# Design review: a nanobody against a DUF2185 domain-containing protein

The target is a DUF2185 domain-containing protein from Arundinibacter roseus; the sequence shown may be one domain of it.

Target sequence: MYVFTTRFVIENKSEVTFISHDEDGDWQFMSDDKSEEEDARIISLEEMIAHDSSILELADLPLGYQAERPDKFSKWTIFKSE

Starting nanobody sequence: QVQLVESGGGLVQAGGSLRLSCAASGSITRVAAYGWYRQAPGKQRELVAAILGNGEPVYADSVKGRFTISRDNAKNTVYLQMNSLKPGDTAVYYCNLLTFAGRGFRRYWGQGTQVTVSS

Structure prediction before any mutation:
């Protein structure tokens, strides 16, 4: 299974502060960094968990829902995608 | 607004080849990934191949060495060369464009093109 993220998360170890479980079944894992076209990455879910195991906290996030937190020490706020 | 139009699908015998094309039109900015998904009956839609915004291709393990993705930036078109086709490659193939939007990505989908591989 492949997931979507950025170089900031997987190369620079920026914190994951936004997660989306899209209606089409894809997952996105994003930091607060501002992204440009060259920053997008596609990796396996297994590799993504190896980079940041805290994402397992959201394993049951339903389709069409998103989660965000200000930092790794904060609780996730869960909401439906607009 | 973005529209995606696939072409090149069809019926082919096992071991054969097909080349899919997808042309994108409209306001195309901040492309994160551009490529192909497929969905067989009773299965979930899966990534086949994509070209990232940095130009690097990504392939599903099941197609590595058999499929080649390429992009013509001047035409906003992505191609999927499918060689050594197997009956298990039978699916509807969907073009997919991913752009940065808000905190994450926005997706655009084509209508799909049927690929059928007979034995």
């Amino acid at each position: 299974m492949y997931v979507f993220t950025t170089r900031f998360v997987i190369e620079n170890k920026s914190e994951v502060t936004f997660i989306s479980h899209d209606e089409d079944g894809d997952w996105q894992f994003m930091s607060d960094d501002k992204s440009e076209e060259e920053d997008a990455r596609i990796i396996s879910l297994e590799e993504m968990i190896a980079h940041d195991s805290s994402i397992l906290e959201l394993a049951d996030l339903p389709l069409g829902y998103q989660a965000e937190r200000p930092d790794k020490f904060s609780k996730w706020t869960i909401f439906k995608s607009e | 607004q973005v529209q995606l139009v696939e072409s090149g699908g069809g019926l082919v015998q096992a071991g054969g080849s097909l080349r899919l094309s997808c042309a994108a039109s409209g306001s195309i900015t901040r492309v994160a990934a551009y490529g192909w998904y497929r969905q067989a009956p009773g299965k979930q839609r899966e990534l086949v191949a994509a070209i990232l915004g940095n130009g690097e291709p990504v392939y599903a393990d099941s197609v590595k060495g058999r499929f080649t993705i390429s992009r013509d930036n001047a035409k906003n078109t992505v191609y999927l060369q499918m060689n050594s086709l197997k009956p298990g490659d039978t699916a509807v193939y969907y073009c997919n464009l991913l752009t940065f939007a808000g905190r994450g990505f926005r997706r655009y989908w084509g209508q799909g093109t049927q690929v059928t591989v007979s034995s």

Every structure and every binding outcome below was computed, and none has been tested at the bench. Residues are numbered sequentially along each chain shown, not by an antibody numbering scheme.

## Trial 1: G104V

The starting nanobody was the first reference. This edit replaced G104, in the binder's CDR3, with valine. The glycine only grazed the target's F18, Q28 and M30.

The edit came out behind in the prediction, so the reference stayed as it was. V104 did gain packing against F18, so lost contact does not explain the result. Glycine allows backbone shapes that valine does not, and the loop may have needed that freedom.

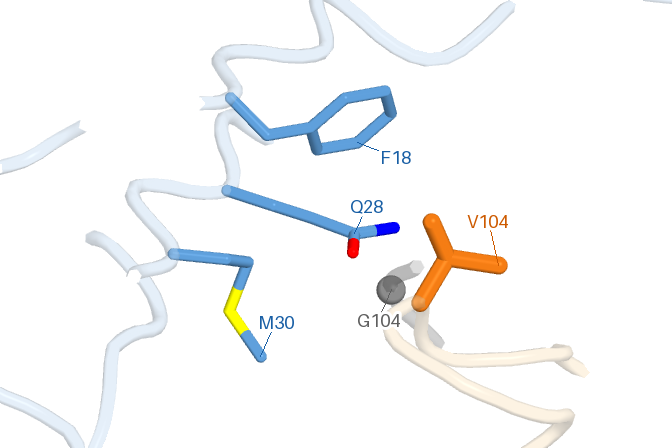
Close-up of G104V, with the old residue in gray, the new side chain in orange and the target's F18, Q28 and M30 in blue. In every panel, a dashed line is a polar contact in that particular model; the text goes by what most predictions agree on, which may be fewer bonds.

## Trial 2: F100W

F100, also in CDR3, lay against the target's S35, E36, E37 and A40. The edit exchanged this aromatic residue for a larger one, tryptophan.

Predicted binding was unchanged, and the reference was kept. W100 reached T6 and M30, held on to S35, E36 and A40, and its side chain hydrogen-bonded to the backbone of E36. It no longer packed against E37, and the binder's R107 lost its packing on F4. Swapping one big aromatic for another probably kept much the same character here.

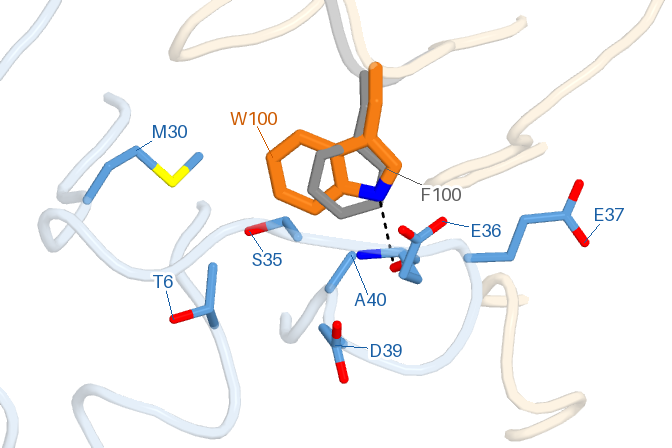
Close-up of F100W, with the target's T6, M30, S35, E36, E37, D39 and A40 drawn.

## Trial 3: R103D

R103 sat in CDR3 with its side chain among several target residues: hydrogen bonds to T17 and to the backbone of S31, packing against F18, and salt bridges with D32 and E68. The edit put aspartate there, reversing the charge.

The predicted effect was strongly negative, and the edit was dropped. D103 still touched F18, but the hydrogen bonds and salt bridges were gone, and its negative charge now sat close to that of E68. Repulsion between like charges is the likely reason.

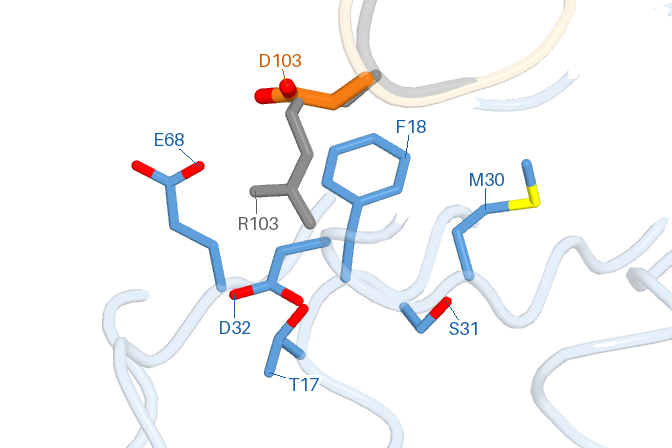
Close-up of R103D, with the target's T17, F18, M30, S31, D32 and E68 drawn.

## Trial 4: T29K

T29, in CDR1, sat at the margin of the interface, with no more than a glancing contact to the target's E37. The edit made it a positively charged lysine.

By the score, the two designs were level, and the reference stood. K29 still made only slight contact with E37. A charge that forms no firm partnership probably adds little, even with an acidic residue nearby.

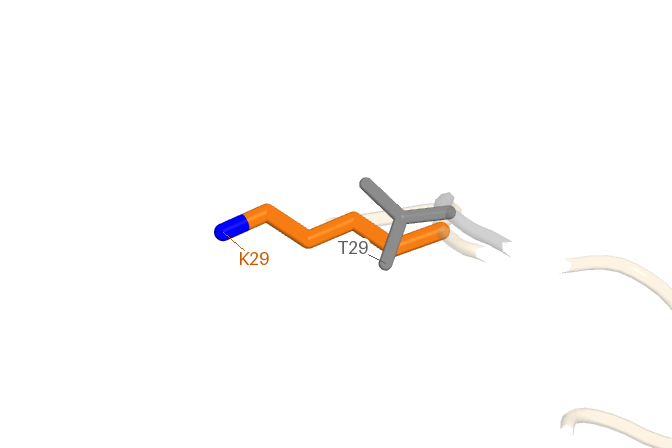
Close-up of T29K, where no target residue is close enough to be drawn.

## Trial 5: V31Y

V31, in CDR1, made a hydrogen bond from its own backbone to the target's E37. The edit kept the position but gave it a large aromatic side chain.

Predicted binding was again about the same, so the reference was retained. Y31 lost the backbone hydrogen bond and had only marginal contact with E37. Next to it, the binder's R30 exchanged its hydrogen bonds to S35 and E37 for salt bridges with E36 and E37, while F100 lost its packing on A40. These gains and losses may have cancelled out.

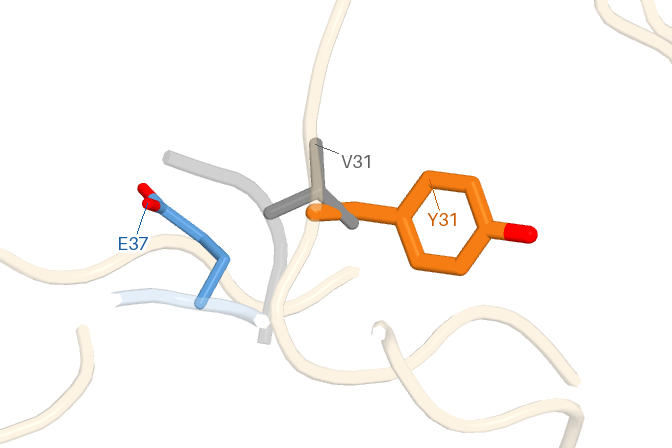
Close-up of V31Y, with the target's E37 drawn.

## Trial 6: R107W

R107, in CDR3, faced an acidic stretch of the target. It packed against F4 and D26 and formed salt bridges with D22, D24 and D26. The edit replaced the arginine with tryptophan.

The variant was inferior by the score and was not carried forward. W107 kept its packing on F4 and D26 and hydrogen-bonded to D22, but the salt bridges disappeared, as did the hydrogen bond from the binder's Y37 to D26. One reading is that a bulky, mostly nonpolar side chain suits such an acidic patch poorly.

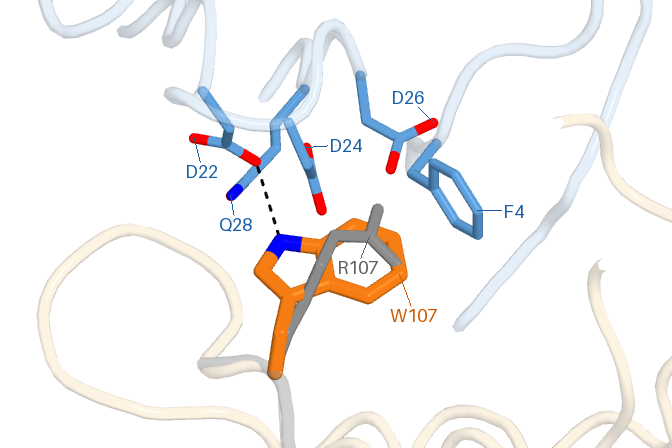
Close-up of R107W, with the target's F4, D22, D24, D26 and Q28 drawn.

## Trial 7: R103K

This edit returned to R103, the CDR3 residue that bonded to T17 and S31, packed against F18 and paired with D32 and E68. Lysine kept the positive charge on a different side chain.

Predicted binding held steady, and the reference remained in place. K103 kept the packing on F18 and the salt bridge with E68, but lost the contacts with T17, S31 and D32. Set beside R103D, this suggests that positive charge matters more here than arginine's full set of bonds.

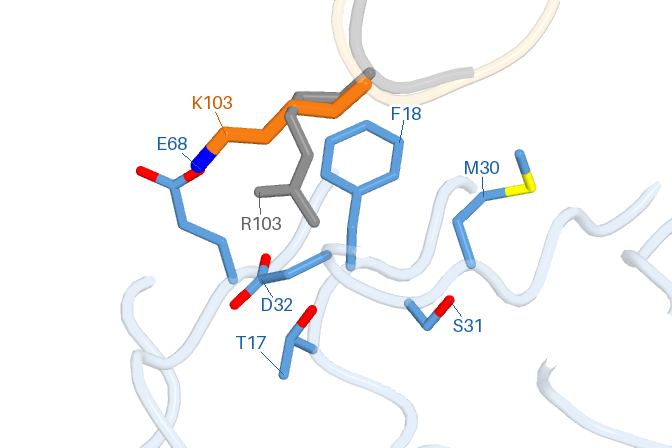
Close-up of R103K, with the target's T17, F18, M30, S31, D32 and E68 drawn.

## Trial 8: F100T

F100 still lay against S35, E36, E37 and A40. This edit cut the large aromatic down to threonine, which is small and polar.

The edit was predicted to boost binding, and F100T was carried into a new reference. T100 itself touched only E37, but R30 now formed salt bridges with E36 and E37, and the binder's A32 packed against E37. The backbone hydrogen bonds from R30 and V31 to E37 were lost. A small polar residue may simply suit this acidic stretch better than a large nonpolar one. The R30 salt bridges are not a full explanation, since they also appeared with V31Y, which brought no gain.

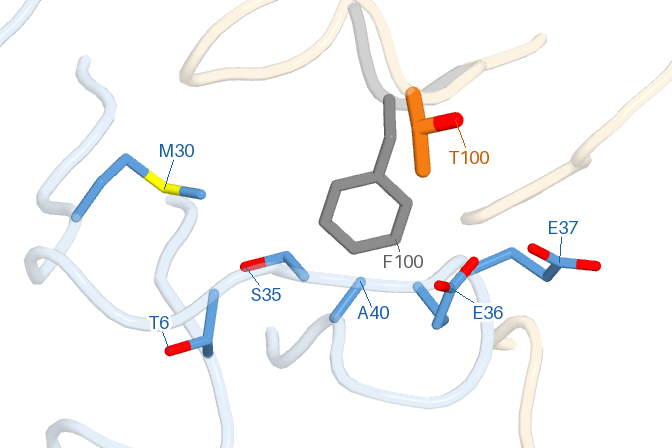
Close-up of F100T, with the target's T6, M30, S35, E36, E37 and A40 drawn.

## Trial 9: Y34M + G53V

Two edits were made together. Y34, in CDR1, had no steady contact with the target. G53, in CDR2, only brushed E37 and E38.

The pair came out ahead in the prediction, and both edits joined the reference. M34 still had no steady target contact, while V53 packed against E37 and E38. Elsewhere, T100 gained a hydrogen bond to E37, though N54 lost its packing on E38. The added contact from V53 is a plausible contributor, but no trial separated the two edits, so neither can claim the gain.

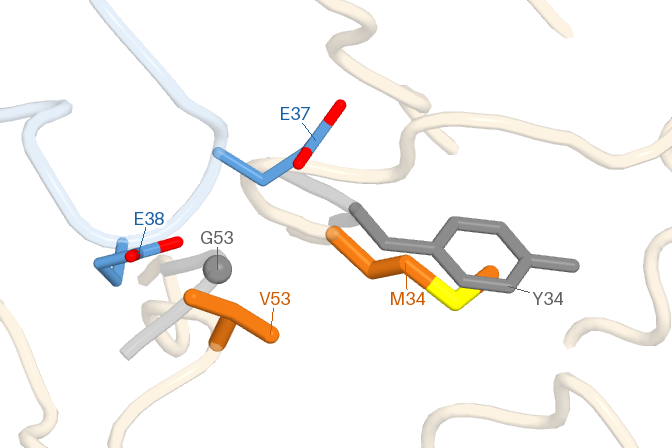
Close-up of Y34M and G53V, with the target's E37 and E38 drawn.

## Trial 10: L98M

L98, in CDR3, packed against the target's F4. The edit replaced it with methionine, another flexible nonpolar side chain.

The score barely distinguished the two, and the reference was left alone. M98 also packed against F4, although F105 lost its contact with T6 and R107 its packing on D22. The likeness of the two side chains probably explains the level result.

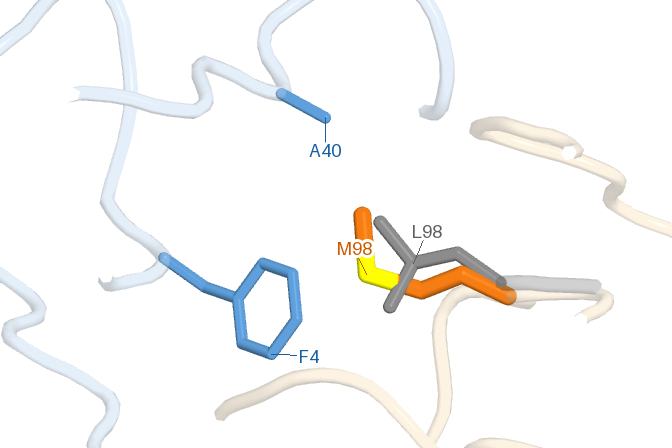
Close-up of L98M, with the target's F4 and A40 drawn.

## Trial 11: L52R + Y59W

Both edits were in CDR2. L52 packed against the target's I42, and Y59 made slight contact with Y2.

Together they left predicted binding unchanged, and neither was adopted. R52 hydrogen-bonded to the backbone of A40 and packed against R41, but placed its positive charge near that arginine's and lost I42. W59 made a hydrogen bond to Y2 through its backbone. New bonding may have offset the lost nonpolar contact and the like charges.

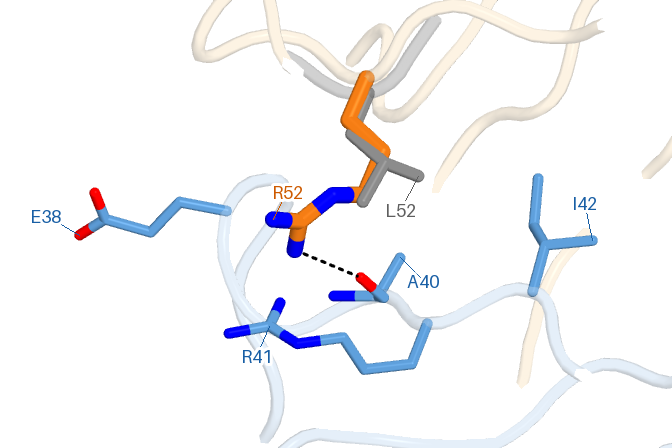
Close-up of L52R from the paired edit, with the target's E38, A40, R41 and I42 drawn.

## Trial 12: T100S + F105L

Both edits fell in CDR3. T100 hydrogen-bonded to E37 and packed against it. F105 packed against F4, T6, Q28, M30 and A40, and its backbone hydrogen-bonded to Q28.

The pair was predicted to diminish binding, and the reference stayed put. S100 still packed against E37 and hydrogen-bonded to its backbone. L105 kept F4, M30, A40 and the backbone bond, but lost its packing on T6 and Q28. The smaller nonpolar surface at 105 may have contributed, though the trial cannot divide the blame.

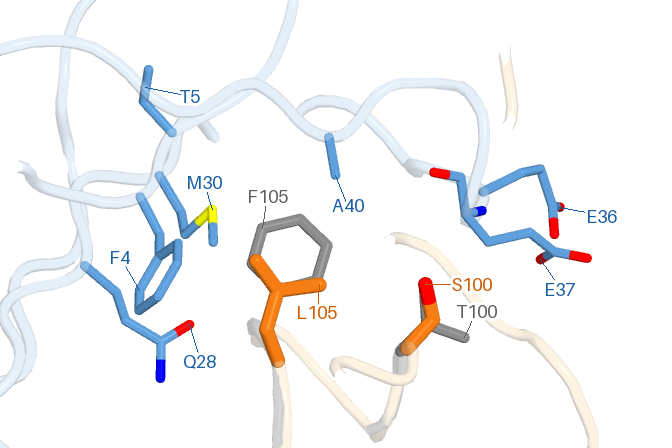
Close-up of T100S and F105L, with the target's F4, T5, Q28, M30, E36, E37 and A40 drawn.

## Trial 13: R107S

R107 still had salt bridges with D22, D24 and D26, and packed against those residues and F4. The edit substituted serine, which is small, polar and uncharged.

Predicted binding improved, and R107S entered the reference. The new contacts do not account for this: S107 only skimmed F4, D24 and D26, and V53 lost its packing on E37. Perhaps the salt bridges returned less than it cost to bury the charges, and a small polar residue avoided that cost without tryptophan's bulk.

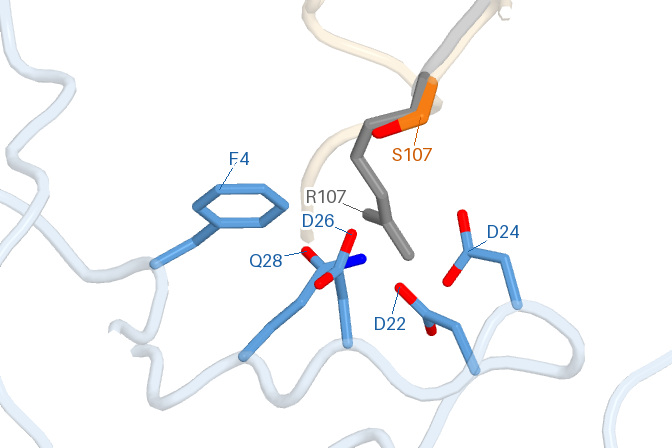
Close-up of R107S, with the target's F4, D22, D24, D26 and Q28 drawn.

## Trial 14: Y59W

Here the CDR2 edit Y59W was made alone. In the reference, Y59 had only a light contact with the target's Y2.

The result was a tie, and Y59 was kept. W59 made a backbone hydrogen bond to Y2, and V53 packed against E37 once more. Both residues are large aromatics, and the new bond came from the backbone, so the side chain itself probably changed little.

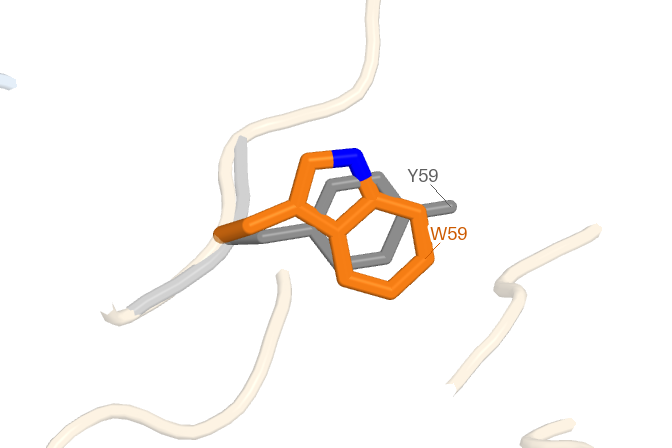
Close-up of Y59W, where no target residue is close enough to be drawn.

## Trial 15: A32L + F105W

A32, in CDR1, packed against E37. F105, in CDR3, packed against F4, Q28, M30 and A40, with its backbone bonded to Q28. Both edits brought in larger side chains.

The pair landed far behind in the prediction, and the reference was unchanged. The model gave no placement reliable enough for its contacts to be read. Added bulk in snug positions is a possible cause, but the two edits cannot be told apart.

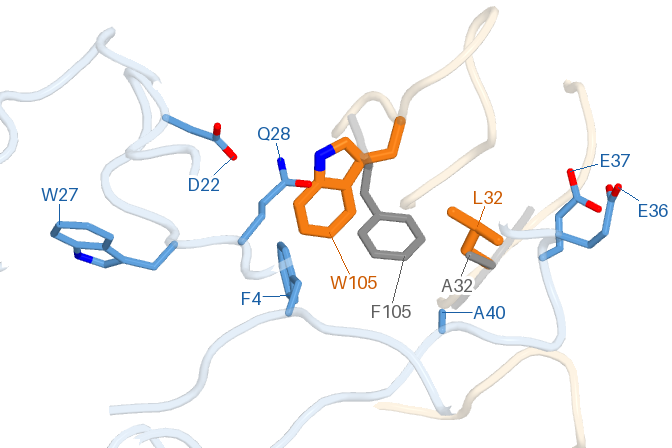
Close-up of A32L and F105W, the variant laid onto the earlier design's pose, with the target's F4, D22, W27, Q28, E36, E37 and A40 drawn.

## Trial 16: F105N

This edit changed F105 alone, replacing the aromatic that packed against F4, Q28, M30 and A40 with polar asparagine.

Predicted binding was reduced, and F105 remained. N105 kept the backbone hydrogen bond to Q28 and added another hydrogen bond to the same residue, but all the packing was gone. Polar bonding apparently did not make up for the lost nonpolar contact.

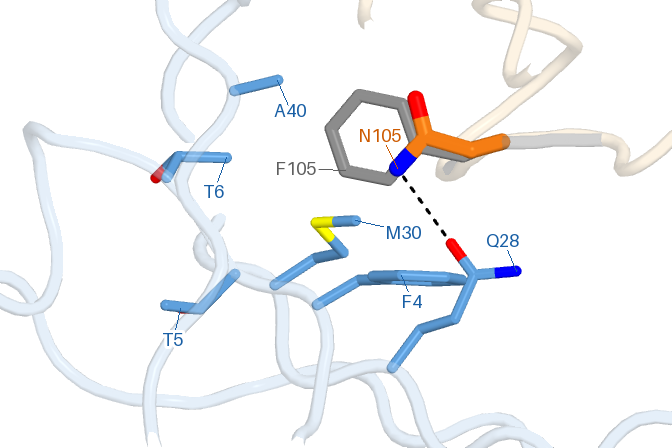
Close-up of F105N, with the target's F4, T5, T6, Q28, M30 and A40 drawn.

## The best design

The best design was the reference from trial 13, carrying Y34M, G53V, F100T and R107S. Its predicted binding was far better than that of the starting nanobody, and its modelled interface was confident.

Best nanobody sequence: QVQLVESGGGLVQAGGSLRLSCAASGSITRVAAMGWYRQAPGKQRELVAAILVNGEPVYADSVKGRFTISRDNAKNTVYLQMNSLKPGDTAVYYCNLLTTAGRGFRSYWGQGTQVTVSS

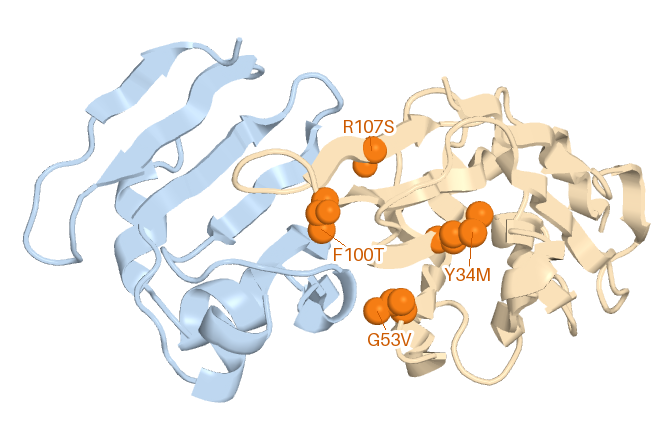
The whole complex, with the target in pale blue, the binder in pale orange and the side chains that differ from the start shown as orange spheres.

## What this target wants from a binder

The predictions favor a nonpolar core with a few well-placed polar and charged contacts around it. At the core, F105 covers the target's F4, Q28, M30 and A40. Asparagine was worse there, and leucine and tryptophan each appeared only in losing pairs, so keeping phenylalanine is the safest reading. L98 adds packing on F4, and methionine served equally well.

Position 103 needs a positive charge near E68: arginine and lysine scored alike, while aspartate was far worse. Yet acidic residues on the target do not always call for a basic partner. At 107, facing D22, D24 and D26, serine beat arginine, and tryptophan was worse than arginine.

Near E36 and E37, the predictions favor small, polar threonine at 100 over phenylalanine or tryptophan, with R30 supplying the positive charge. Valine at 53 adds contact with the helix at E38, though its benefit was seen only alongside Y34M.

Glycine at 104 is best left alone. Positions 29, 31 and 59 offered little leverage in the edits tried, and L52R brought no gain alongside Y59W. The main things to avoid are negative charge at 103, lost aromatic packing at 105 and bulky nonpolar groups against the acidic patch at 107.